# Reshaping a nanobody's interface with LolB

The target is the outer-membrane lipoprotein LolB from Thioalkalivibrio: MRSMVTVMRGARRAALVLTVLTLAACAARPPAPVVEDAPDAFEAHRALVQRLDPWSLTGRLALDADGQQWHTNVRWRQSGEAFDIRLFGPFGRDAGHVQGDEHGAMLRSSDGERFAADDVDRLVADVLGWRLPVSGMRYWVTGLPAPGTPYRPQYDDAGRLARLEQSGWTVEFQRYRNSPAPALPDRLDLTYDDIRLRVLVDQWNVTP

The starting binder is a 112-residue nanobody: EVQLVESGGGLVQAGGSLRLSCVASGITGGRFYMAWYRQPPGNERDWVATIFLWQTKYADSVKGRFTVSRDNAKNTLYLQMNSLEPEDTATYYCWDKASDIWGQGTLVTVSS

This is the structural model for those sequences.
Amino acid sequence: MRSMVTVMRGARRAALVLTVLTLAACAARPPAPVVEDAPDAFEAHRALVQRLDPWSLTGRLALDADGQQWHTNVRWRQSGEAFDIRLFGPFGRDAGHVQGDEHGAMLRSSDGERFAADDVDRLVADVLGWRLPVSGMRYWVTGLPAPGTPYRPQYDDAGRLARLEQSGWTVEFQRYRNSPAPALPDRLDLTYDDIRLRVLVDQWNVTP
Amino acid sequence: EVQLVESGGGLVQAGGSLRLSCVASGITGGRFYMAWYRQPPGNERDWVATIFLWQTKYADSVKGRFTVSRDNAKNTLYLQMNSLEPEDTATYYCWDKASDIWGQGTLVTVSS
């Protein structure tokens, strides 16, 4: 491809014809799906957040689905692709444990039953009956879009995500913990159709 | 091939108690979200109780009288029904959300 540009600059031979055809084809392509340009402040913020590895959080989840509201406490540890998510009730009563990495995921129920799949979102859907976006949430809880999937962002005055549409979900970043830097979300509202998932982070544990 | 089989229904006098059982087989999930429904004669199916993780919820008409619980070693969901009233007369069904499978039902008749 480099030779096609060279033909335009000092030219020779048949490369000029290929360069012209290539330019015409490129000019005819429709624009990519809507992904608004990120402000410089967001790119600086993203760079800081991406270096937070490993991280963990403790907090609370509230699920509104099927006309019912459910809640649980959560402890989530993330290290690279590896994750460990524990759900529990008051006084530490175990409710479920989901763990995995890039090779697959396992769910252990409170009575010790084990379920496995090669994809955590499918595992959760098969076990709970809702398509909850666990693979995307790994990024969203830190204030970032998930990589490799189109998204539609809205940014606040500090250049951080305020709202994100990705993978059919709408994520509202309702509140950030602003200090110490970098800012991290501590309240998220996620919606898909009639499902609403609220995430309240009580404590972030990060190592810059 | 998930199957849910209810049992424990029968005839009971008002004020009495029954415990219903729902035995699951062919389980593909952890049975994290299960519910009891009932269908009174000639009426639509009504929600009775739900268990999700460690939480339970009840219809107003049964609160304080009914208790849902689970014995995971036996793969069985229970509905303990106390202080039964004639209005509790119905066919009782269990339901598993993940598989969207219903049991065949067990009849409860409460007489005065």
């Amino acid at each position: 491809m480099r030779s096609m540009v060279t033909v335009m600059r000092g030219a020779r031979r048949a490369a000029l014809v290929l360069t012209v055809l290539t330019l015409a084809a490129c000019a005819a392509r429709p624009p990519a799906p809507v992904v608004e340009d990120a402000p410089d402040a967001f790119e600086a913020h993203r760079a800081l957040v991406q270096r937070l590895d490993p991280w963990s959080l403790t907090g609370r989840l509230a699920l509104d689905a099927d006309g019912q509201q459910w809640h649980t406490n959560v402890r989530w540890r993330q290290s690279g692709e590896a994750f460990d998510i524990r759900l529990f009730g008051p006084f530490g009563r175990d409710a479920g444990h989901v763990q995995g990495d890039e090779h697959g995921a396992m769910l252990r129920s409170s009575d010790g039953e084990r379920f496995a799949a090669d994809d955590v979102d499918r595992l959760v859907a098969d076990v709970l009956g809702w398509r909850l976006p666990v693979s995307g949430m790994r990024y969203w809880v830190t204030g970032l879009p998930a990589p490799g999937t189109p998204y539609r962002p809205q940014y606040d005055d500090a250049g951080r995500l305020a709202r994100l549409e990705q993978s059919g979900w709408t994520v509202e970043f309702q509140r950030y913990r602003n200090s110490p830097a970098p800012a991290l979300p501590d309240r998220l509202d996620l919606t898909y159709d009639d499902i609403r998932l609220r995430v309240l982070v009580d404590q972030w544990n990060v190592t810059p | 091939e998930v199957q849910l089989v209810e049992s424990g229904g029968g005839l009971v006098q008002a004020g009495g108690s029954l415990r219903l059982s729902c035995v699951a087989s062919g389980i593909t999930g952890g049975r994290f979200y299960m519910a009891w429904y009932r269908q009174p004669p000639g009426n639509e199916r009504d929600w009775v109780a739900t268990i999700f993780l460690w939480q339970t919820k009840y219809a107003d008409s049964v609160k304080g009288r009914f208790t849902v619980s689970r014995d995971n070693a036996k793969n069985t969901l229970y509905l303990q029904m106390n202080s039964l009233e004639p209005e509790d007369t119905a066919t009782y069904y269990c339901w598993d959300k993940a598989s969207d499978i219903w049991g065949q039902g067990t009849l409860v008749t409460v007489s005065s």

The site spans several LolB strands, a helix bearing V127 and L128, and neighbouring loops. Binder Y33 and F52 rest against target W70 and W130, while binder F32 and A98 reach the helix. Numbering runs sequentially along each chain and follows no antibody scheme. All structures and outcomes here are computed predictions, not measurements.

Each design makes one or more swaps in the reference, the best sequence so far.

## F32L and L53D

Binder F32, in CDR1, touches target L107, S109, V127 and L128, and binder L53, in CDR2, touches target A95. Swapping in F32L and L53D seems to enhance predicted affinity.

The smaller L32 meets target S109, F115 and V127. D53 hydrogen-bonds to the side chain and backbone of target S110, despite the like charge of target D111 nearby, and binder R70 gains a salt bridge to D111. These polar links may contribute, though neither swap can be credited alone. Both enter the reference.

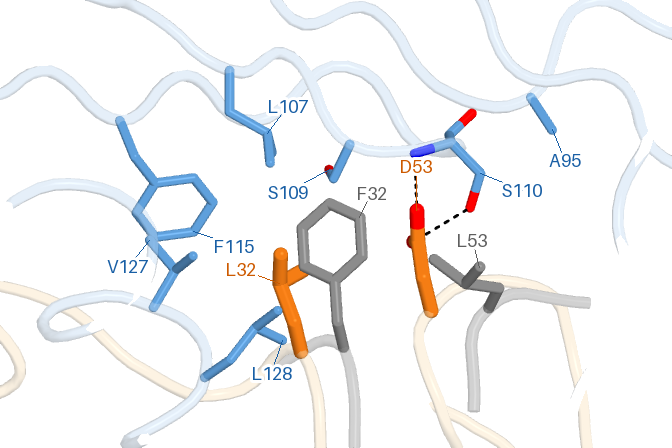
F32L and L53D near target A95, S110, F115 and V127, with old side chains gray, new ones orange and target residues blue. These views use one predicted model apiece and draw its polar contacts as dashes; the description keeps to bonds found in a majority of the models.

## G29R and K57E

G29 in the binder's CDR1 only grazes the target, while K57 in CDR2 lies along target Q68, Q69 and W70, hydrogen-bonding to the Q69 backbone. The combined G29R and K57E change hurts predicted binding.

E57 keeps only the W70 contact, R29 approaches the positively charged target R131, and binder R31 loses its salt bridge to target E113. Repulsion and lost polar bonds could both matter. The reference stands.

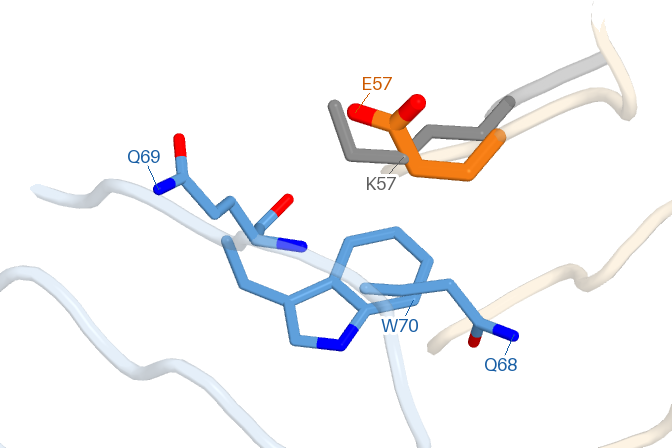
K57E beside target Q68, Q69 and W70.

## G30L and D53S

Binder G30, in CDR1, brushes target F115, D126 and V127, while binder D53 bonds to target S110. On this prediction, G30L with D53S would make binding much weaker.

No reliable bound arrangement emerges, so contacts cannot explain the loss. Neither swap is kept.

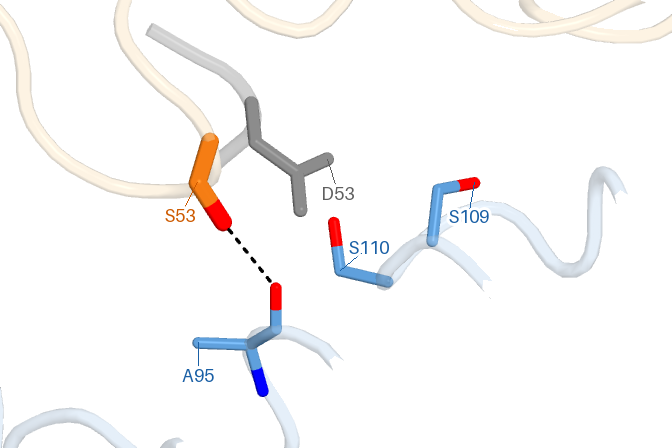
D53S near target A95, S109 and S110.

## G29A, Y33R and D53Y

Binder G29 is peripheral, Y33 in CDR1 leans on target W70, and D53 meets target S109 and S110. For G29A, Y33R and D53Y together, the model expects binding to fall sharply.

The nanobody cannot be placed with confidence. A charge replacing the ring beside W70 may be costly, but the three effects are inseparable. The reference is unchanged.

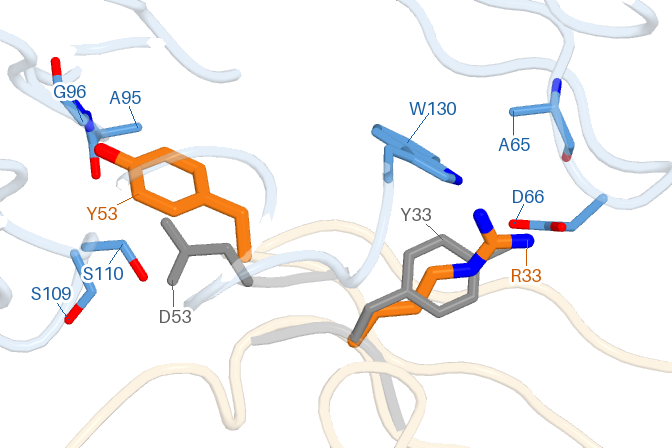
D53Y and Y33R, laid onto the reference pose, near target D66, A95, S110 and W130.

## R31Y and F52L

Binder R31, in CDR1, forms a salt bridge with target E113. F52, in CDR2, nestles among target L63, W70, L128 and W130. Engineered into the reference, the R31Y and F52L swaps are predicted to loosen binding greatly.

The resulting pose is uncertain. Leucine may be a poor substitute for a flat ring among tryptophans, although the salt bridge is also removed. Both swaps are dropped.

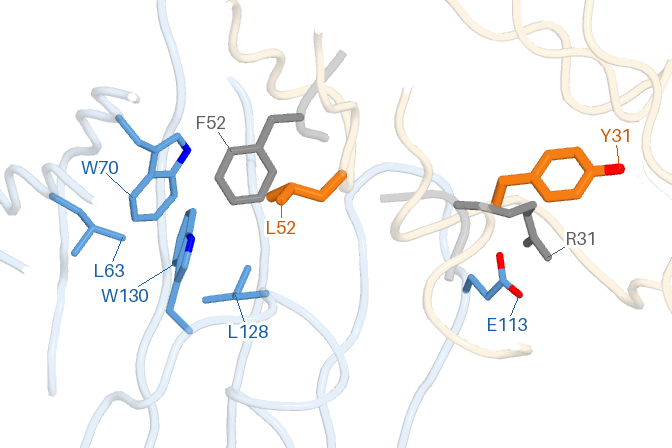
F52L and R31Y with target L63, W70, E113, L128 and W130.

## F52V, T56M and K57F

Within the binder's CDR2, F52 occupies that hydrophobic cluster, T56 skims target W70, and K57 bonds to the target Q69 backbone. The set F52V, T56M and K57F seems to diminish modelled affinity severely.

There is no dependable complex to inspect, but valine would plausibly leave much of the ring's space empty. The reference stays.

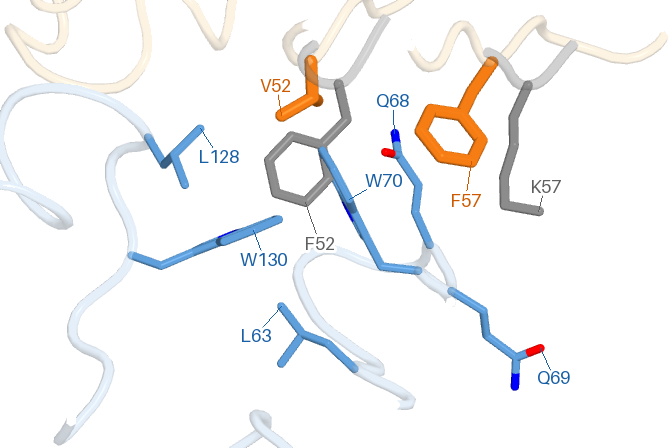
F52V and K57F near target L63, Q69, W70 and W130.

## T50W, W54S and Q55W

Binder T50 and Q55, both in CDR2, touch target W70, while binder W54 spreads across target T72, L87, G89, A95 and S110. The triple change T50W, W54S and Q55W badly hurts computed binding.

No convincing pose results. Removing one broad ring while crowding two others near W70 may spoil the fit. None is retained.

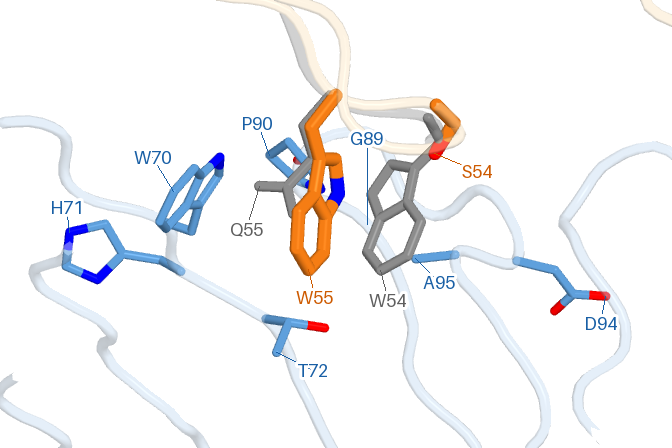
W54S and Q55W near target W70, H71, T72 and A95.

## K57N and A98P

Binder K57 runs along target Q68 to W70, and A98, in CDR3, touches target L128. On this prediction, K57N with A98P would make binding stronger.

N57 preserves the bond to the Q69 backbone, probably because asparagine, like lysine and unlike glutamate, can donate a hydrogen bond. P98 contacts target V127 and L128, and its backbone bonds to target R131. Binder L32 also gains a backbone bond with V127. Proline may steady CDR3 against the helix, though its share is not isolated. Both swaps join the reference.

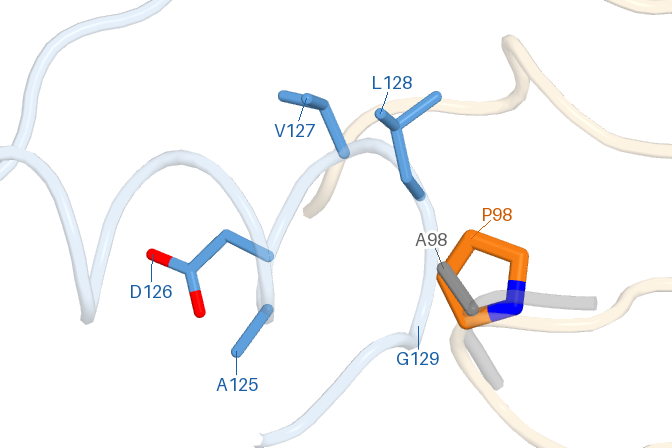
A98P beside target residues A125 to G129.

## F52Y and Q55Y

Binder F52 sits against target W70, L128 and W130. Binder Q55 touches W70 and bonds to the target H71 backbone. For F52Y with Q55Y, the model expects binding to fall steeply.

The complex is too uncertain to read. A hydroxyl may be unwelcome in the hydrophobic cluster, or a ring may fail to replace glutamine's amide. The reference holds.

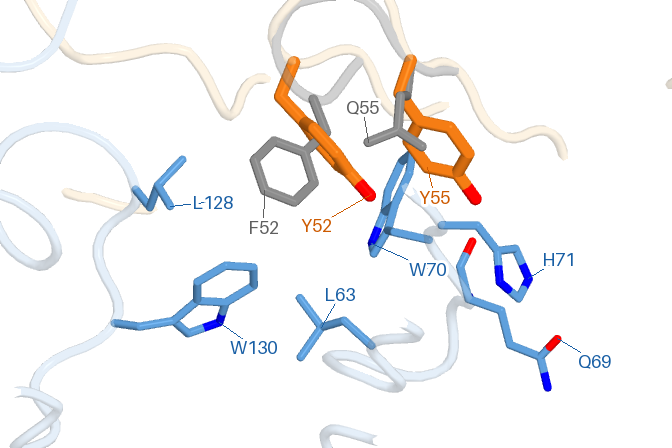
F52Y and Q55Y, superposed on the reference pose, near target W70, H71, L128 and W130.

## G29Y, R31N and T50L

Binder G29 and R31 make only glancing contact in this reference, whereas T50 hydrogen-bonds to target Q68 and touches target W70. Built into the reference, G29Y, R31N and T50L are expected to loosen binding drastically.

Without a trustworthy pose, the cause remains open. All three are set aside.

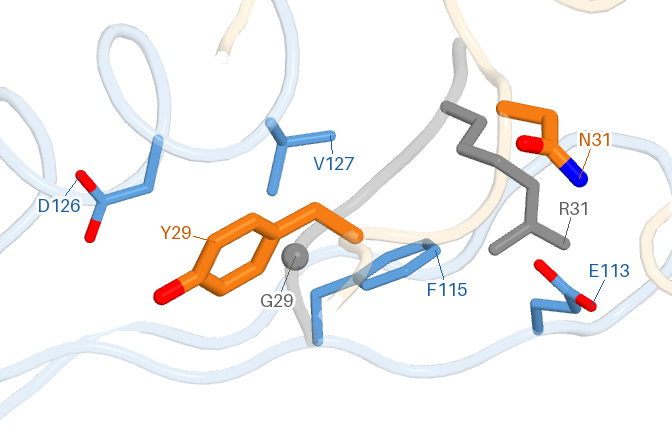
G29Y and R31N near target E113, F115, D126 and V127.

## T50I and D53N

Binder T50 and D53 hydrogen-bond to target Q68 and S110, respectively. T50I with D53N seems to leave predicted affinity essentially intact.

I50 loses its hydrogen bond but still touches target Q68 and W70. N53 keeps the S110 bonds and adds one to the target A95 backbone. Gains and losses may cancel, and the reference keeps T50 and D53.

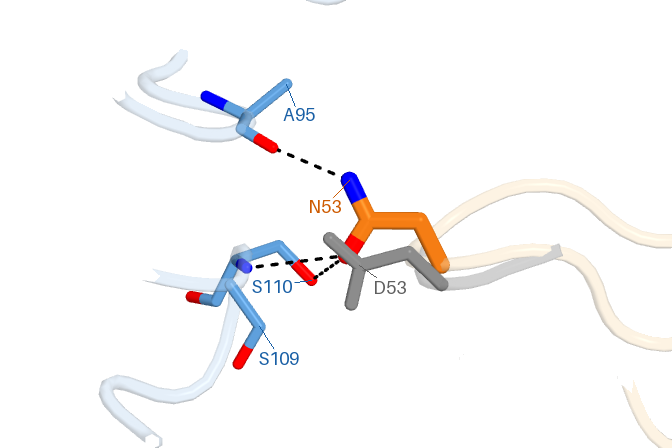
D53N beside target A95, S109 and S110.

## G30L

Binder G30 now makes a backbone-to-backbone hydrogen bond with target D126. The G30L change, made alone, helps predicted binding.

L30 gives up that bond and scarcely reaches target F115, so the contacts do not explain the gain. The result casts suspicion on D53S in the earlier pairing, although the reference has changed since then. G30L is carried forward.

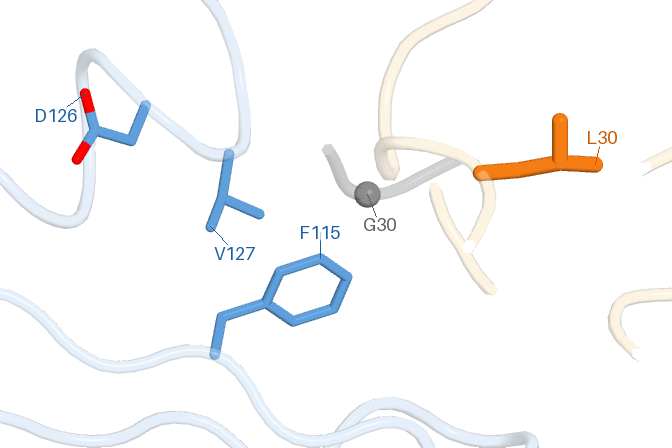
G30L near target F115, D126 and V127.

## D53Y

Binder D53 still touches target S109 and bonds to target S110. On this prediction, D53Y would make binding far weaker.

The pose shifts, and Y53 lies against target L87, A95 and G96. The S110 bonds vanish, and binder L32 loses target S109 and F115. The new packing apparently fails to repay these losses. The swap is discarded.

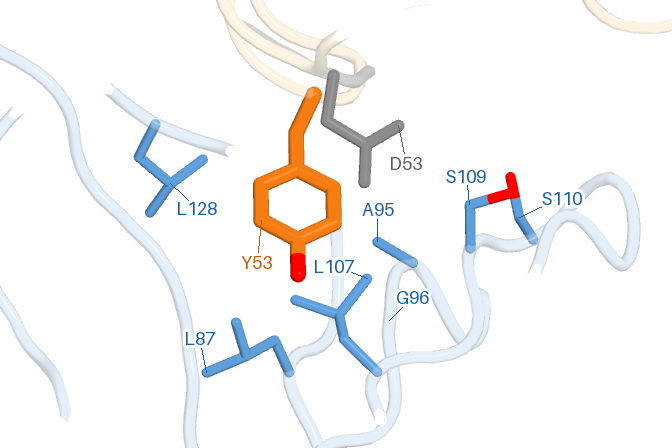
D53Y among target L87, A95, G96, S109 and S110.

## G29Y, D53F and T56N

Binder G29 grazes target E113, D53 holds target S110, and T56 hardly reaches target W70. For G29Y, D53F and T56N together, the model expects binding to rise.

The pose shifts here too. Y29 covers target E113 and F115, F53 settles among target L87, G96, V98 and L107, and N56 makes no lasting contact. Binder W54 moves onto target L63 and W70 and bonds to the target H71 backbone.

Lacking tyrosine's hydroxyl, phenylalanine may enter a nonpolar patch that Y53 only partly reaches, which could offset losing the S110 bonds. The added surface of Y29 may matter as well, so the credit cannot be assigned. All three enter the reference.

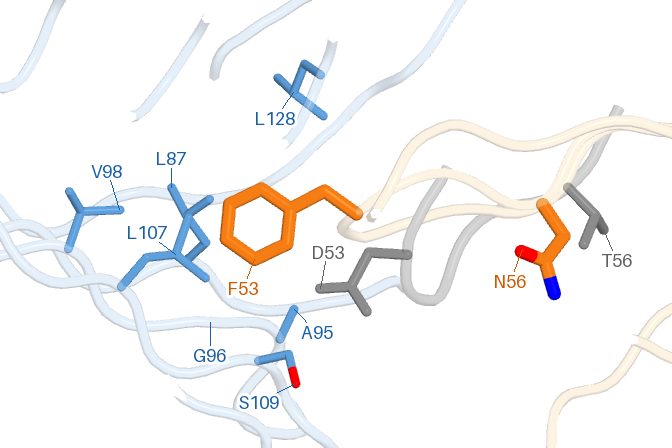
D53F and T56N, with target L87, G96, V98 and L107.

## F52S and Q55W

Binder F52 contacts target L63, W70, L128 and W130, while binder Q55 hydrogen-bonds along target Q69 to H71. Engineered into the reference, F52S and Q55W are predicted to loosen binding severely.

No credible pose is found. Serine probably leaves a hydrophobic gap, and tryptophan is unlikely to reproduce the amide's bonds. Neither is adopted.

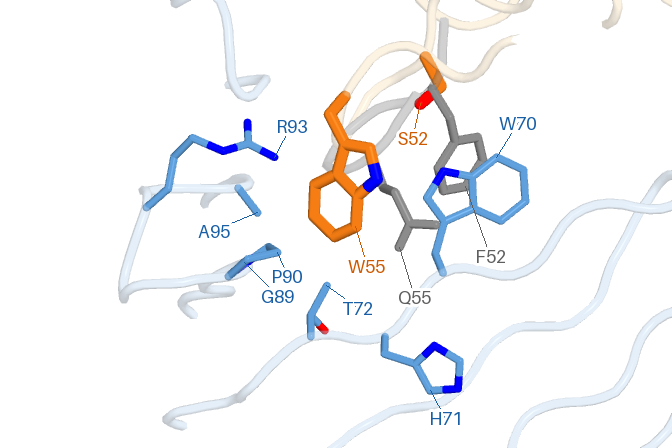
Q55W and F52S near target W70, H71, T72 and P90.

## L32Y, Y33N and W54Y

Binder L32 touches target L107, F115 and V127. Binder Y33 bonds to target D66 and contacts target W70, L128 and W130, and binder W54 spans target L63, W70 to T72, and L87. The combination L32Y, Y33N and W54Y seems to diminish computed affinity greatly.

Y32 gains hydrogen bonds to target S109 and D111, but N33 retains only L128 as a partner, and Y54 loses L63 and the H71 backbone bond. The new polar contacts apparently cannot replace the lost aromatic packing. The reference is retained.

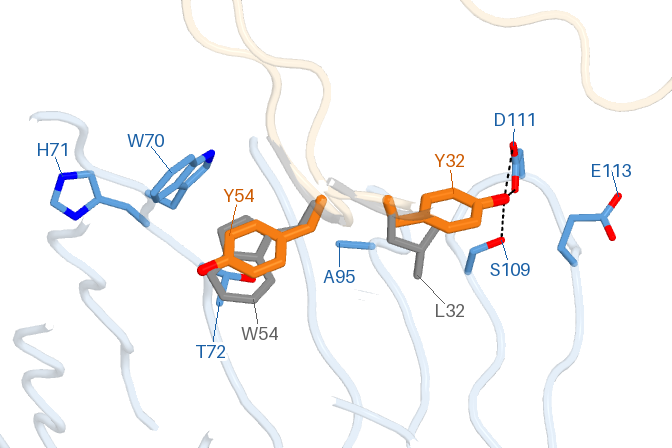
W54Y and L32Y near target W70, H71, S109 and D111.

## The resulting design

The best design carries G29Y, G30L, F32L, L53F (by way of aspartate), T56N, K57N and A98P. Its interface is confidently modelled, and its predicted binding is far better than that of the starting nanobody.

Its sequence is: EVQLVESGGGLVQAGGSLRLSCVASGITYLRLYMAWYRQPPGNERDWVATIFFWQNNYADSVKGRFTVSRDNAKNTLYLQMNSLEPEDTATYYCWDKPSDIWGQGTLVTVSS

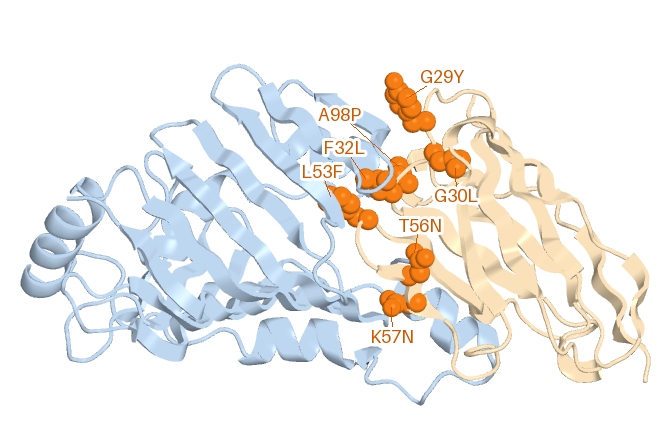
The whole complex, with LolB pale blue, the nanobody pale orange and side chains that differ from the start as orange spheres.

## What LolB asks of a binder

The predictions favor an aromatic core of binder Y33, F52 and W54 around target L63, W70, L128 and W130. Beside it, they favor hydrogen-bond donors facing the target backbone at Q69 and H71: glutamine at binder position 55, and asparagine or lysine at 57. Binder L32 and P98 cover the helix, Y29 extends onto target F115, and L30 helps for reasons the contacts leave unclear.

Binder position 53 has two workable options: aspartate or asparagine bonding to target S110, or phenylalanine against target L87, V98 and L107, seen only alongside G29Y and T56N.

The clearest swap to avoid is tyrosine at 53. The predictions also disfavor arginine at 29 paired with glutamate at 57, and every design that replaces binder Y33, F52, W54 or Q55. Although none of those four is changed alone, the results favor keeping their rings and amide in place and building outward from them.